The target was release factor glutamine methyltransferase from Piscirickettsiaceae, an enzyme that methylates translation termination factors.

Target sequence: MSTPSTIKEALSQASSTLIDSDSSVLDCEVLLAHTLKKSRSYFRAWPDKTLSADELRVFKQLVKQRQQGQPIAYLTGEREFWSRSFIVSPSVLIPRPDTEVLIDIAQQKFSAEQSFSVLDLGTGSGIIAITLALEFKHAVITAIDASSDALSIAKKNAQLLGASNIDFILSDWFEQLADKKFDLIVSNPPYICPTDPHLSDGDVRFEPSSALVSEQEGLEDIEQIISGAQHFLKPNGIILFEHGFQQGKQVENLLRSSGFKPTENFRDIQGHIRATLGRLHKQQG

Starting minibinder, 64 residues: SNVTRAILEALINKFIAGNDAKGFVREAQKLGASQEELDEYLEIFEKELREYLHRERRRGLLRQ

Predicted structure:
């Protein structure tokens, strides 16, 4: 019988085997936290507590899958966004920290007590719609996705997190929307060029390509959304996109060409232009 | 136990910025916290740490 492994020993041994990961220690802590149903703070407090044989076996199985390239979030079934835990599966894009810029911008443009209407295009796991619903209690939110599997996950997340002011609709962009008009249209659409070599690297390989890839050098979906958006915006309404860090100028040009003025770029925490806002100028009277 | 919720919350705040759950536990034990209280408050520590780090990340964004 081997000596039972401590938390510290299990983490150290496992992290040494993840040679292709830039975040091997964090990866192992997240997988062990999932296995033990304990927080990472627990590991810092109790590094010498031992694992059962069954706990170690499950942990090692997860580490092996990670060695084979499986994304951490798909192994745990969850990802943090805006300090909340969201269910994810291979049917949805794994939430990115960069996407939090969209929530920051909404907080700059609307007050927490304001009544306003929001459309979330391509809601995925629901992270944008649900986070806005929880931050803006008087907002009325419509969230759409073309994938019924994605909407099933988003609905589970809304229920679990207590977000009740969201209407989830199966739609290819605007196709199934009625004649509603919104104060804010927000989207993290697919924007990766189909020939981008990063599509064959890392976690991206396991995510749905329909959530990642857009034709016309990554801009086709953004163009489609812009062309339809004026019909669904209230006077002085705003549209807000996440996009690639090199796409800001093109997205601004598309918005201006379609009558959105002014436009505004926003940077993520790394200083890269990550989001662009366009305002629908009030049409006369 | 002999330890109030307010005291444990104050200890969490003391150790949050350094991400020092071990220090929190050590001080809470000196004050008489039970193992069950330590386990409960480690979950609270983790939640407060996530919120602290989220705020610091946003503060960094605004300083760019």
């Amino acid at each position: 019988m081997s000596t039972p492994s401590t938390i510290k020993e299990a983490l150290s041994q496992a992290s040494s085997t993840l040679i292709d990961s830039d975040s091997s220690v964090l990866d192992c802590e997240v997988l062990l936290a999932h296995t033990l149903k304990k927080s990472r703070s627990y590991f810092r407090a109790w590094p010498d507590k031992t694992l059962s044989a069954d706990e170690l076996r499950v942990f090692k199985q997860l580490v092996k899958q990670r060695q084979q390239g499986q994304p951490i979030a798909y192994l745990t079934g969850e990802r943090e966004f805006w300090s909340r835990s969201f269910i994810v599966s291979p049917s949805v894009l794994i939430p990115r920290p960069d996407t939090e810029v969209l929530i920051d911008i909404a907080q700059q443009k609307f007050s927490a007590e304001q009544s306003f209407s929001v459309l979330d295009l391509g809601t995925g796991s629901g992270i944008i719609a649900i986070t806005l619903a929880l931050e803006f209690k008087h907002a009325v939110i419509t969230a759409i996705d073309a994938s019924s599997d994605a909407l099933s996950i988003a609905k589970k997340n809304a229920q679990l997190l207590g977000a009740s002011n969201i209407d989830f609709i199966l739609s290819d962009w605007f196709e199934q929307l009625a004649d509603k008009k919104f104060d804010l249209i927000v989207s993290n659409p697919p924007y990766i060029c189909p020939t981008d070599p990063h599509l064959s690297d890392g976690d991206v390989r396991f995510e749905p390509s329909s959530a990642l890839v857009s034709e016309q050098e990554g801009l086709e979906d953004i163009e489609q959304i812009i062309s339809g958006a004026q019909h669904f915006l209230k006077p002085n309404g705003i549209i807000l996109f996440e996009h690639g860090f090199q796409q800001g100028k093109q997205v601004e040009n598309l918005l201006r060409s379609s009558g959105f003025k002014p436009t505004e770029n926003f940077r993520d925490i790394q200083g890269h232009i990550r989001a662009t806002l366009g305002r629908l100028h009030k049409q006369q009277g | 136990s002999n330890v109030t919720r307010a005291i444990l919350e104050a200890l969490i705040n003391k150790f949050i910025a350094g991400n020092d759950a071990k220090g929190f536990v050590r001080e809470a034990q000196k004050l008489g916290a039970s193992q069950e209280e330590l386990d409960e408050y480690l979950e609270i520590f983790e939640k407060e740490l996530r919120e602290y780090l989220h705020r610091e990340r946003r503060r960094g964004l605004l300083r760019q």

The site ran from the target's K38–W46 segment, past E80 and W82, to a helix bearing the acidic E100 and D104, with I269 nearby. The binder laid its third helix along this surface, while its second helix met the target's S41, A45 and W46. All structures and all shifts in binding were computed predictions, with no measurement to confirm them.

## Variant 1: L42Y

L42Y, in helix 3, came out far behind the starting design, the first incumbent, in the prediction. The leucine had nestled among target S41, Y42, A45 and W46. With tyrosine, no reliable binding pose emerged, suggesting that the larger ring and its hydroxyl fitted this partly aromatic niche poorly.

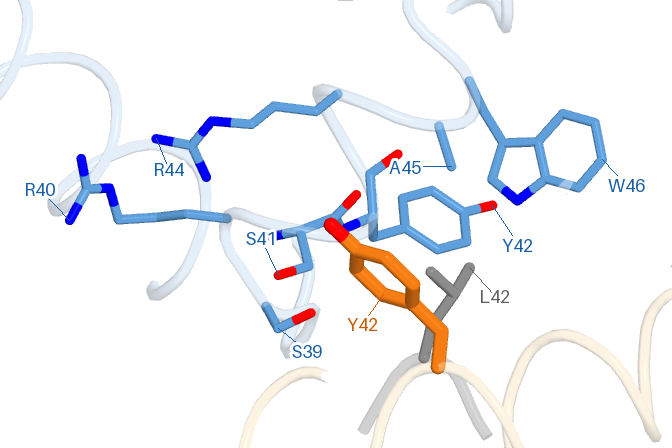
L42Y laid onto the earlier pose, with the old side chain gray, the new one orange and target residues, including Y42, A45 and W46, blue. Here and below, any dashes link polar atoms that lie close in one sampled model; the text follows the consensus of the predictions, so the two can differ.

## Variant 2: V25L and L42H

Pairing V25L with L42H put the design far behind in the prediction. Binder V25, on helix 2, had shared target A45 and W46 with L42, and the variant could not be placed with confidence. Extra bulk at 25 or a polar ring at 42 could each have disturbed this hydrophobic cluster.

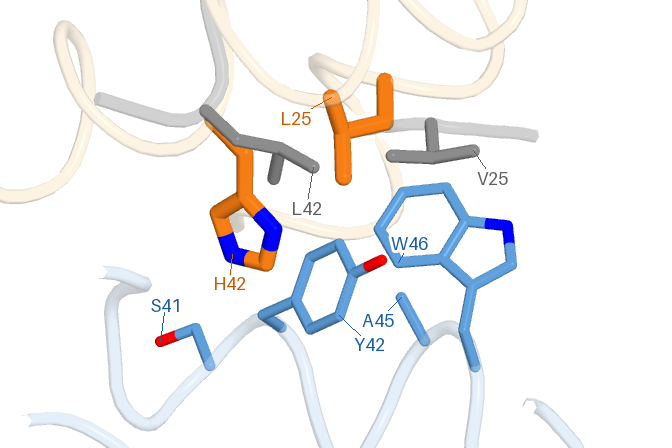
L42H and V25L beside target S41, Y42, A45 and W46.

## Variant 3: R50N and R58I

The helix 3 substitutions R50N and R58I came out behind in the prediction. The arginines had formed salt bridges with target E80 and D104, respectively. Asparagine only grazed target E80 and S83, while isoleucine still leaned on target W82 but offered no charge. Lost ion pairing probably explained the setback, though the share of each substitution was unclear.

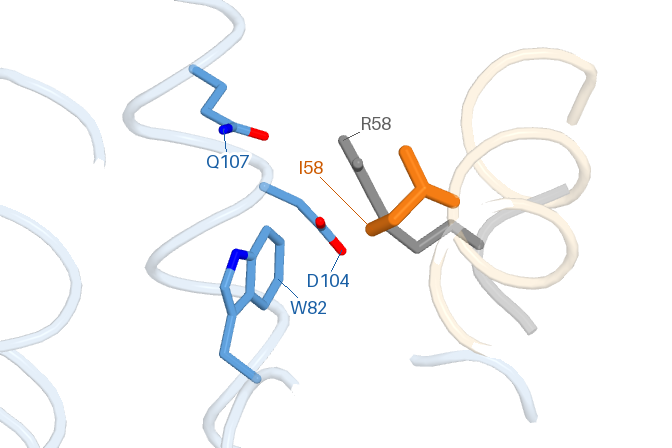
R58I with target W82, D104 and Q107.

## Variant 4: A21R and E51D

The prediction placed A21R with E51D far behind. Binder A21, on helix 2, had rested against target S41, whereas E51, on helix 3, scarcely reached target S83. No dependable complex was obtained. Crowding by the long arginine was plausible, but aspartate might also have weakened its helix.

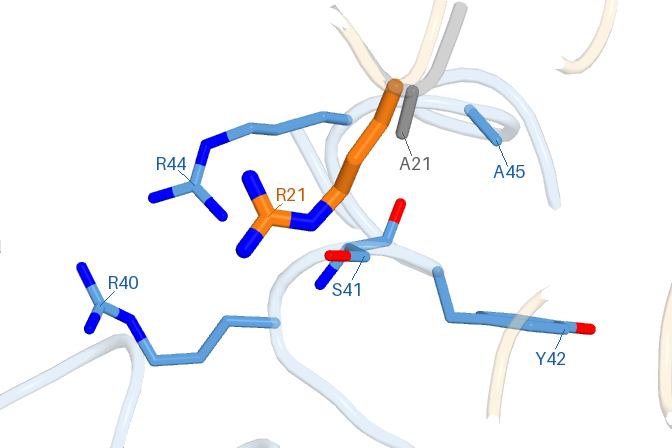
A21R overlaid on the earlier pose, near target S41, R44 and A45.

## Variant 5: F45V and R58A

F45V and R58A, both in helix 3, fell far behind in the prediction. The pose became uncertain. Alanine could reproduce neither the arginine's long contact with target W82 nor its salt bridge to target D104. Binder F45 had only brushed target S41, so any cost of shrinking it may have arisen within the binder's own fold.

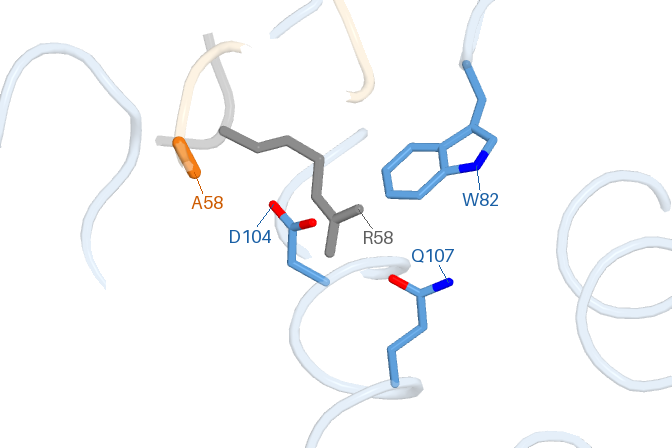
R58A overlaid on the earlier pose, with target W82, D104 and Q107.

## Variant 6: V25H and E46K

With V25H and E46K, the design finished far behind in the prediction. Binder E46, in helix 3, had lain against target S39 and hydrogen-bonded to both the backbone and the side chain of target S41. Lysine cannot accept such bonds, and histidine brought polarity to where valine had met target A45 and W46. Either might explain why no convincing pose remained.

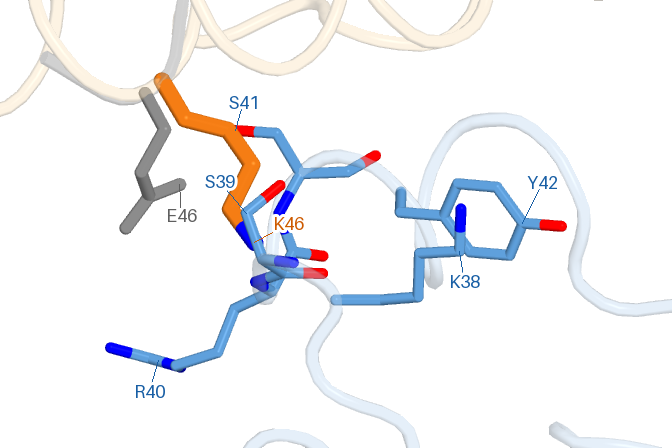
E46K superimposed on the earlier pose, beside target S39, R40 and S41.

## Variant 7: E43G

On its own, E43G came out behind in the prediction. This helix 3 glutamate had hydrogen-bonded to the backbone of target S39, which glycine hardly contacted. Binder D39 gained a salt bridge to target K38, and binder L42 a backbone hydrogen bond to target S39, but binder L38 left target W46. The gains apparently did not offset the losses, and glycine may also have loosened the helix.

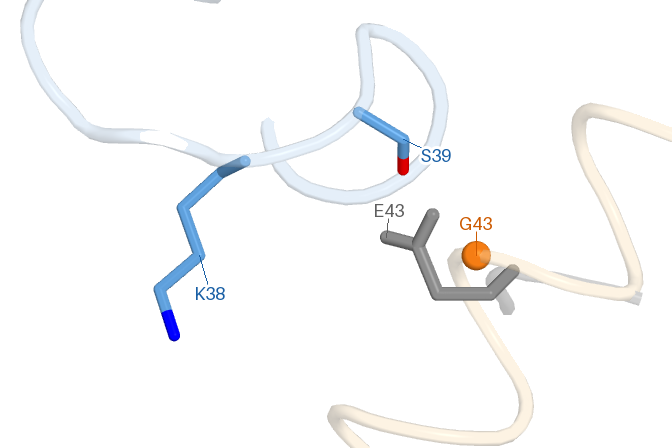
E43G next to target K38 and S39.

## Variant 8: K22S and E46K

K22S combined with E46K landed far behind in the prediction. Binder K22, on helix 2, had made only glancing contact with target R44 and A45. As in variant 6, the binding mode was unresolved, casting suspicion on the shared charge reversal beside target S41, although E46K was not tested alone.

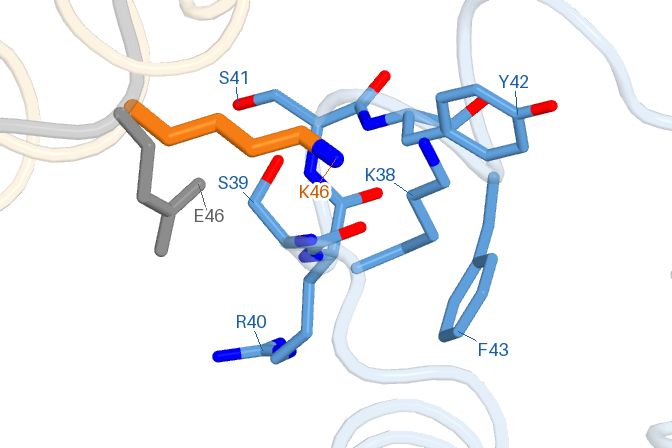
E46K laid onto the earlier pose, with target residues K38 through F43.

## Variant 9: Q29R and L42Q

The variant carrying Q29R and L42Q came out far behind in the prediction. Binder Q29, on helix 2, had been at the fringe of target W46, while L42 had sat firmly against it. No trustworthy pose was found. A polar amide in the leucine's niche was the likelier cause, though the arginine could have contributed.

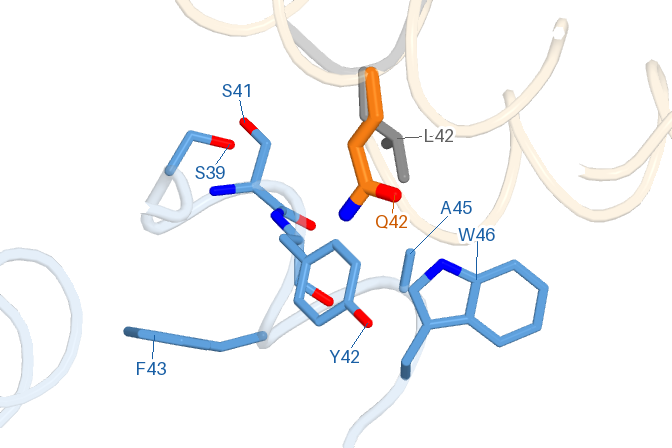
L42Q overlaid on the earlier pose, among target S41, Y42, A45 and W46.

## Variant 10: E46L

E46L alone left the design far behind in the prediction. Leucine could not make the carboxylate's hydrogen bonds to target S41, and the binder had no well-defined placement. This suggested that position 46 needed hydrogen-bond acceptors, for which hydrophobic bulk was no replacement.

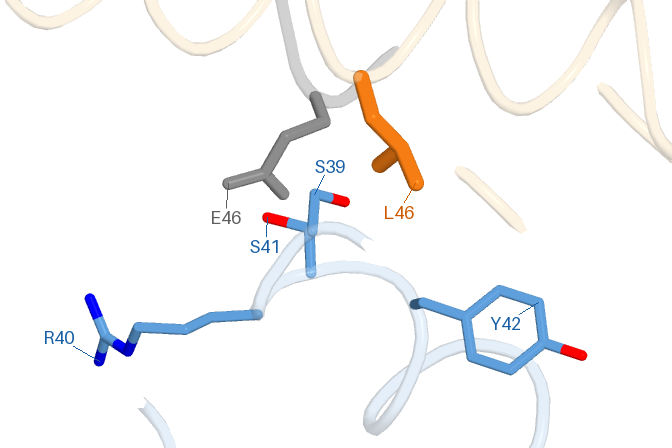
E46L facing target S39, R40, S41 and Y42.

## Variant 11: A21N and R57F

Together, A21N and R57F ended far behind in the prediction. Binder R57, in helix 3, had paired with target E100 and lain against target I269. Phenylalanine removed that charge, while asparagine put a larger, polar group beside target S41. With the pose in doubt, neither could be singled out.

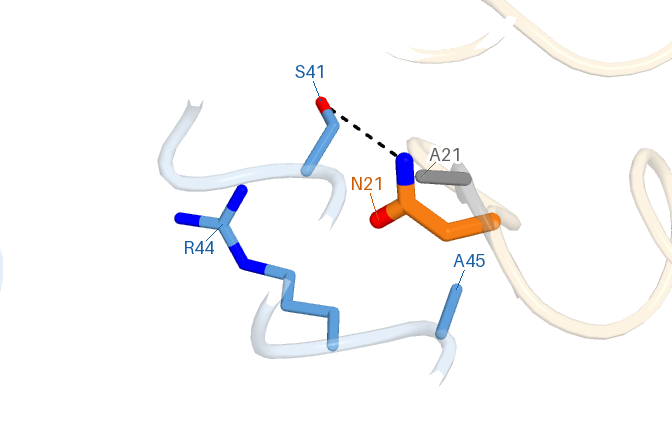
A21N near target S41, R44 and A45.

## Variant 12: E46L and R58K

In the prediction, E46L with R58K came out far behind. Lysine preserved the charge that had paired with target D104, but the acceptors for target S41 were gone, and no credible complex formed. E46L had been enough to do this in variant 10, so little could be learned about the lysine.

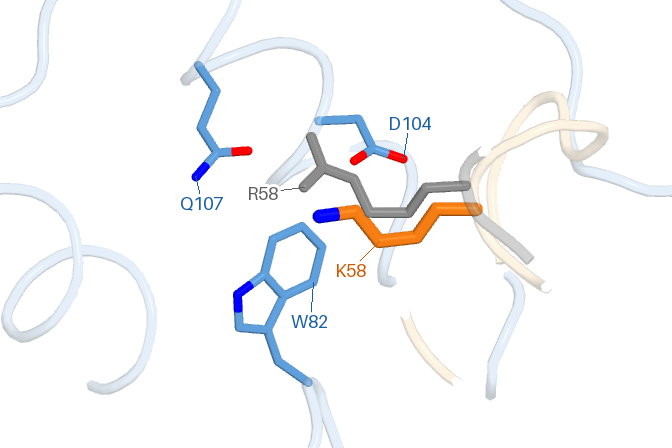
R58K superimposed on the earlier pose, with target W82, D104 and Q107.

## Variant 13: A21P and L61R

A21P with L61R came out ahead in the prediction, and both were carried forward in the new incumbent. Late in helix 3, L61 had only skimmed the target around D104 and I269. Arginine formed salt bridges with target E100 and D104 and rested on I269, a natural match for an acidic patch. Proline kept the contact with target S41 and added R44.

Meanwhile, binder N19 lost touch with target R44, and binder R57 lost its bridge to target E100. The new ion pairs offered an attractive explanation for the gain, but proline's compact packing may have shared the credit.

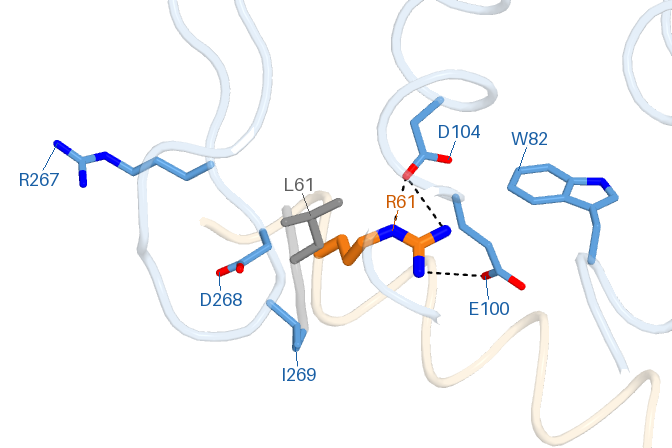
L61R among target W82, E100, D104 and I269.

## Variant 14: H54V and R61F

H54V and R61F dropped the design far behind the new incumbent in the prediction. Binder H54, in helix 3, had lain against target W82 and S83, which the shorter valine might not reach. Phenylalanine could not sustain the salt bridges to target E100 and D104. Either loss might have accounted for the lack of a reliable pose.

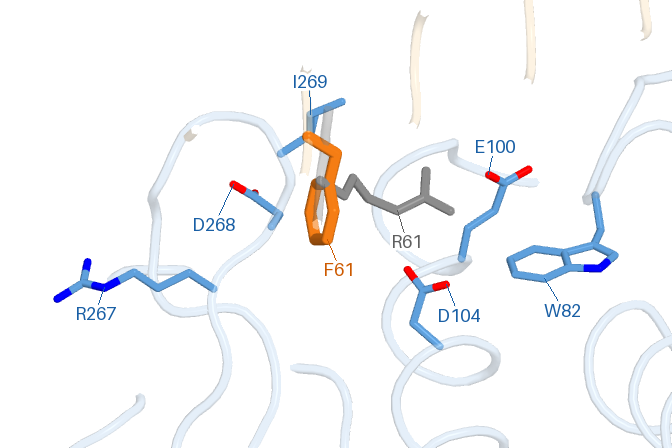
R61F with target W82, E100, D104 and I269.

## Variant 15: E46D

The single substitution E46D moved ahead in the prediction and became part of the incumbent. Aspartate retained both hydrogen bonds to target S41 and now packed against it too. Binder D39 gained a hydrogen bond to target W46, and binder E43 bonded to the backbone and side chain of target S39. Binder V25 and L42 gave up contacts with target A45 and S41, respectively. The shorter acid seemingly let helix 3 settle into a better polar network.

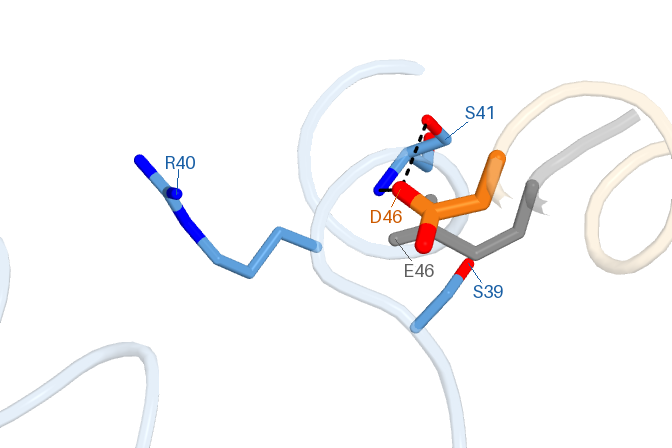
E46D beside target S39, R40 and S41.

## Variant 16: D46E and Q64R

D46E together with Q64R came out behind in the prediction. Restoring glutamate largely reversed the preceding contact changes, including the hydrogen bonds to the side chains of target W46 and S39. The binder's terminal Q64 had touched target R267 and bonded to the backbone of target G271, whereas arginine found no lasting partner. The reversion alone could have explained the result.

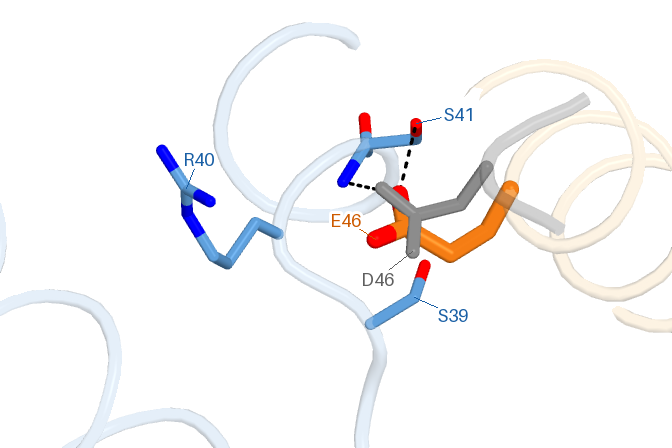
D46E next to target S39, R40 and S41.

## Variant 17: Q64Y

Q64Y came out about level in the prediction and was not carried forward. Tyrosine gave up the contacts with target R267 and G271 and only brushed target I269. Those losses did not show in the outcome, perhaps because a mobile chain end contributed little.

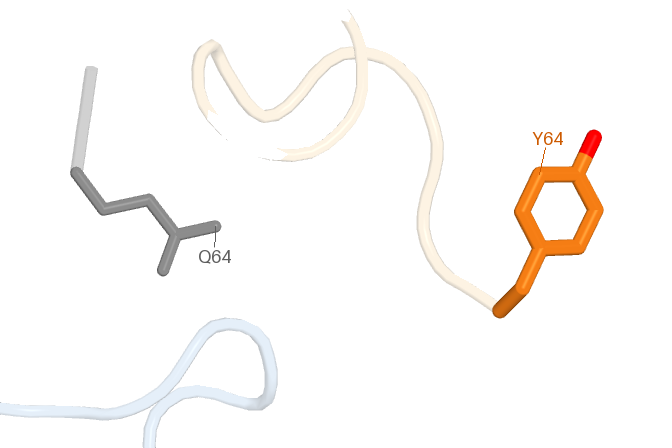
Q64Y with the old binder laid onto the new pose and no target residue close enough to draw.

## The final design and the target's preferences

The best design was variant 15, carrying A21P, E46D and L61R. It came out far ahead of the start in the prediction, with a confidently modelled interface.

Final sequence: SNVTRAILEALINKFIAGNDPKGFVREAQKLGASQEELDEYLEIFDKELREYLHRERRRGRLRQ

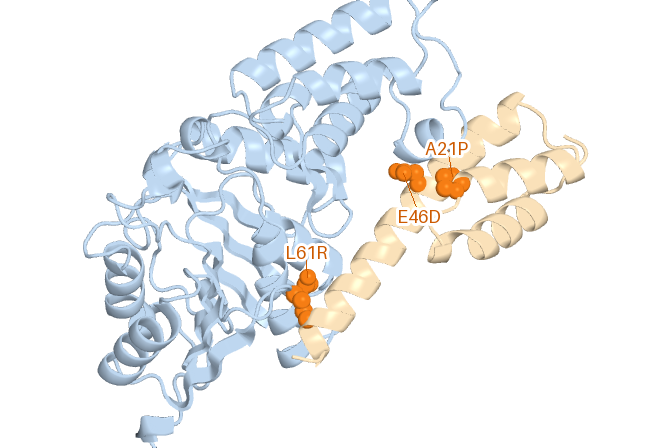
The whole final complex, with the target pale blue, the binder pale orange and side chains that differ from the start as orange spheres.

At one end of the site, the predictions favored a compact hydrophobic cluster: binder L42 against target Y42, A45 and W46, supported by binder V25 and L38. Beside it, they favored a carboxylate at 46 for target S41, preferably aspartate, and glutamate at 43 for target S39. Position 21 accommodated alanine or proline.

Farther along, they favored positive charge. In the final model, binder R50 paired with target E80, and binder R57, R58 and R61 with the target's E100–D104 patch, while binder H54 and R58 covered target W82. Support for these positions came only from paired substitutions.

The clearest things to avoid in the predictions were tyrosine at 42, glycine at 43 and leucine at 46. Less directly, the results argued against polar residues at 42, lysine at 46 and removal of the arginines facing the target's acids.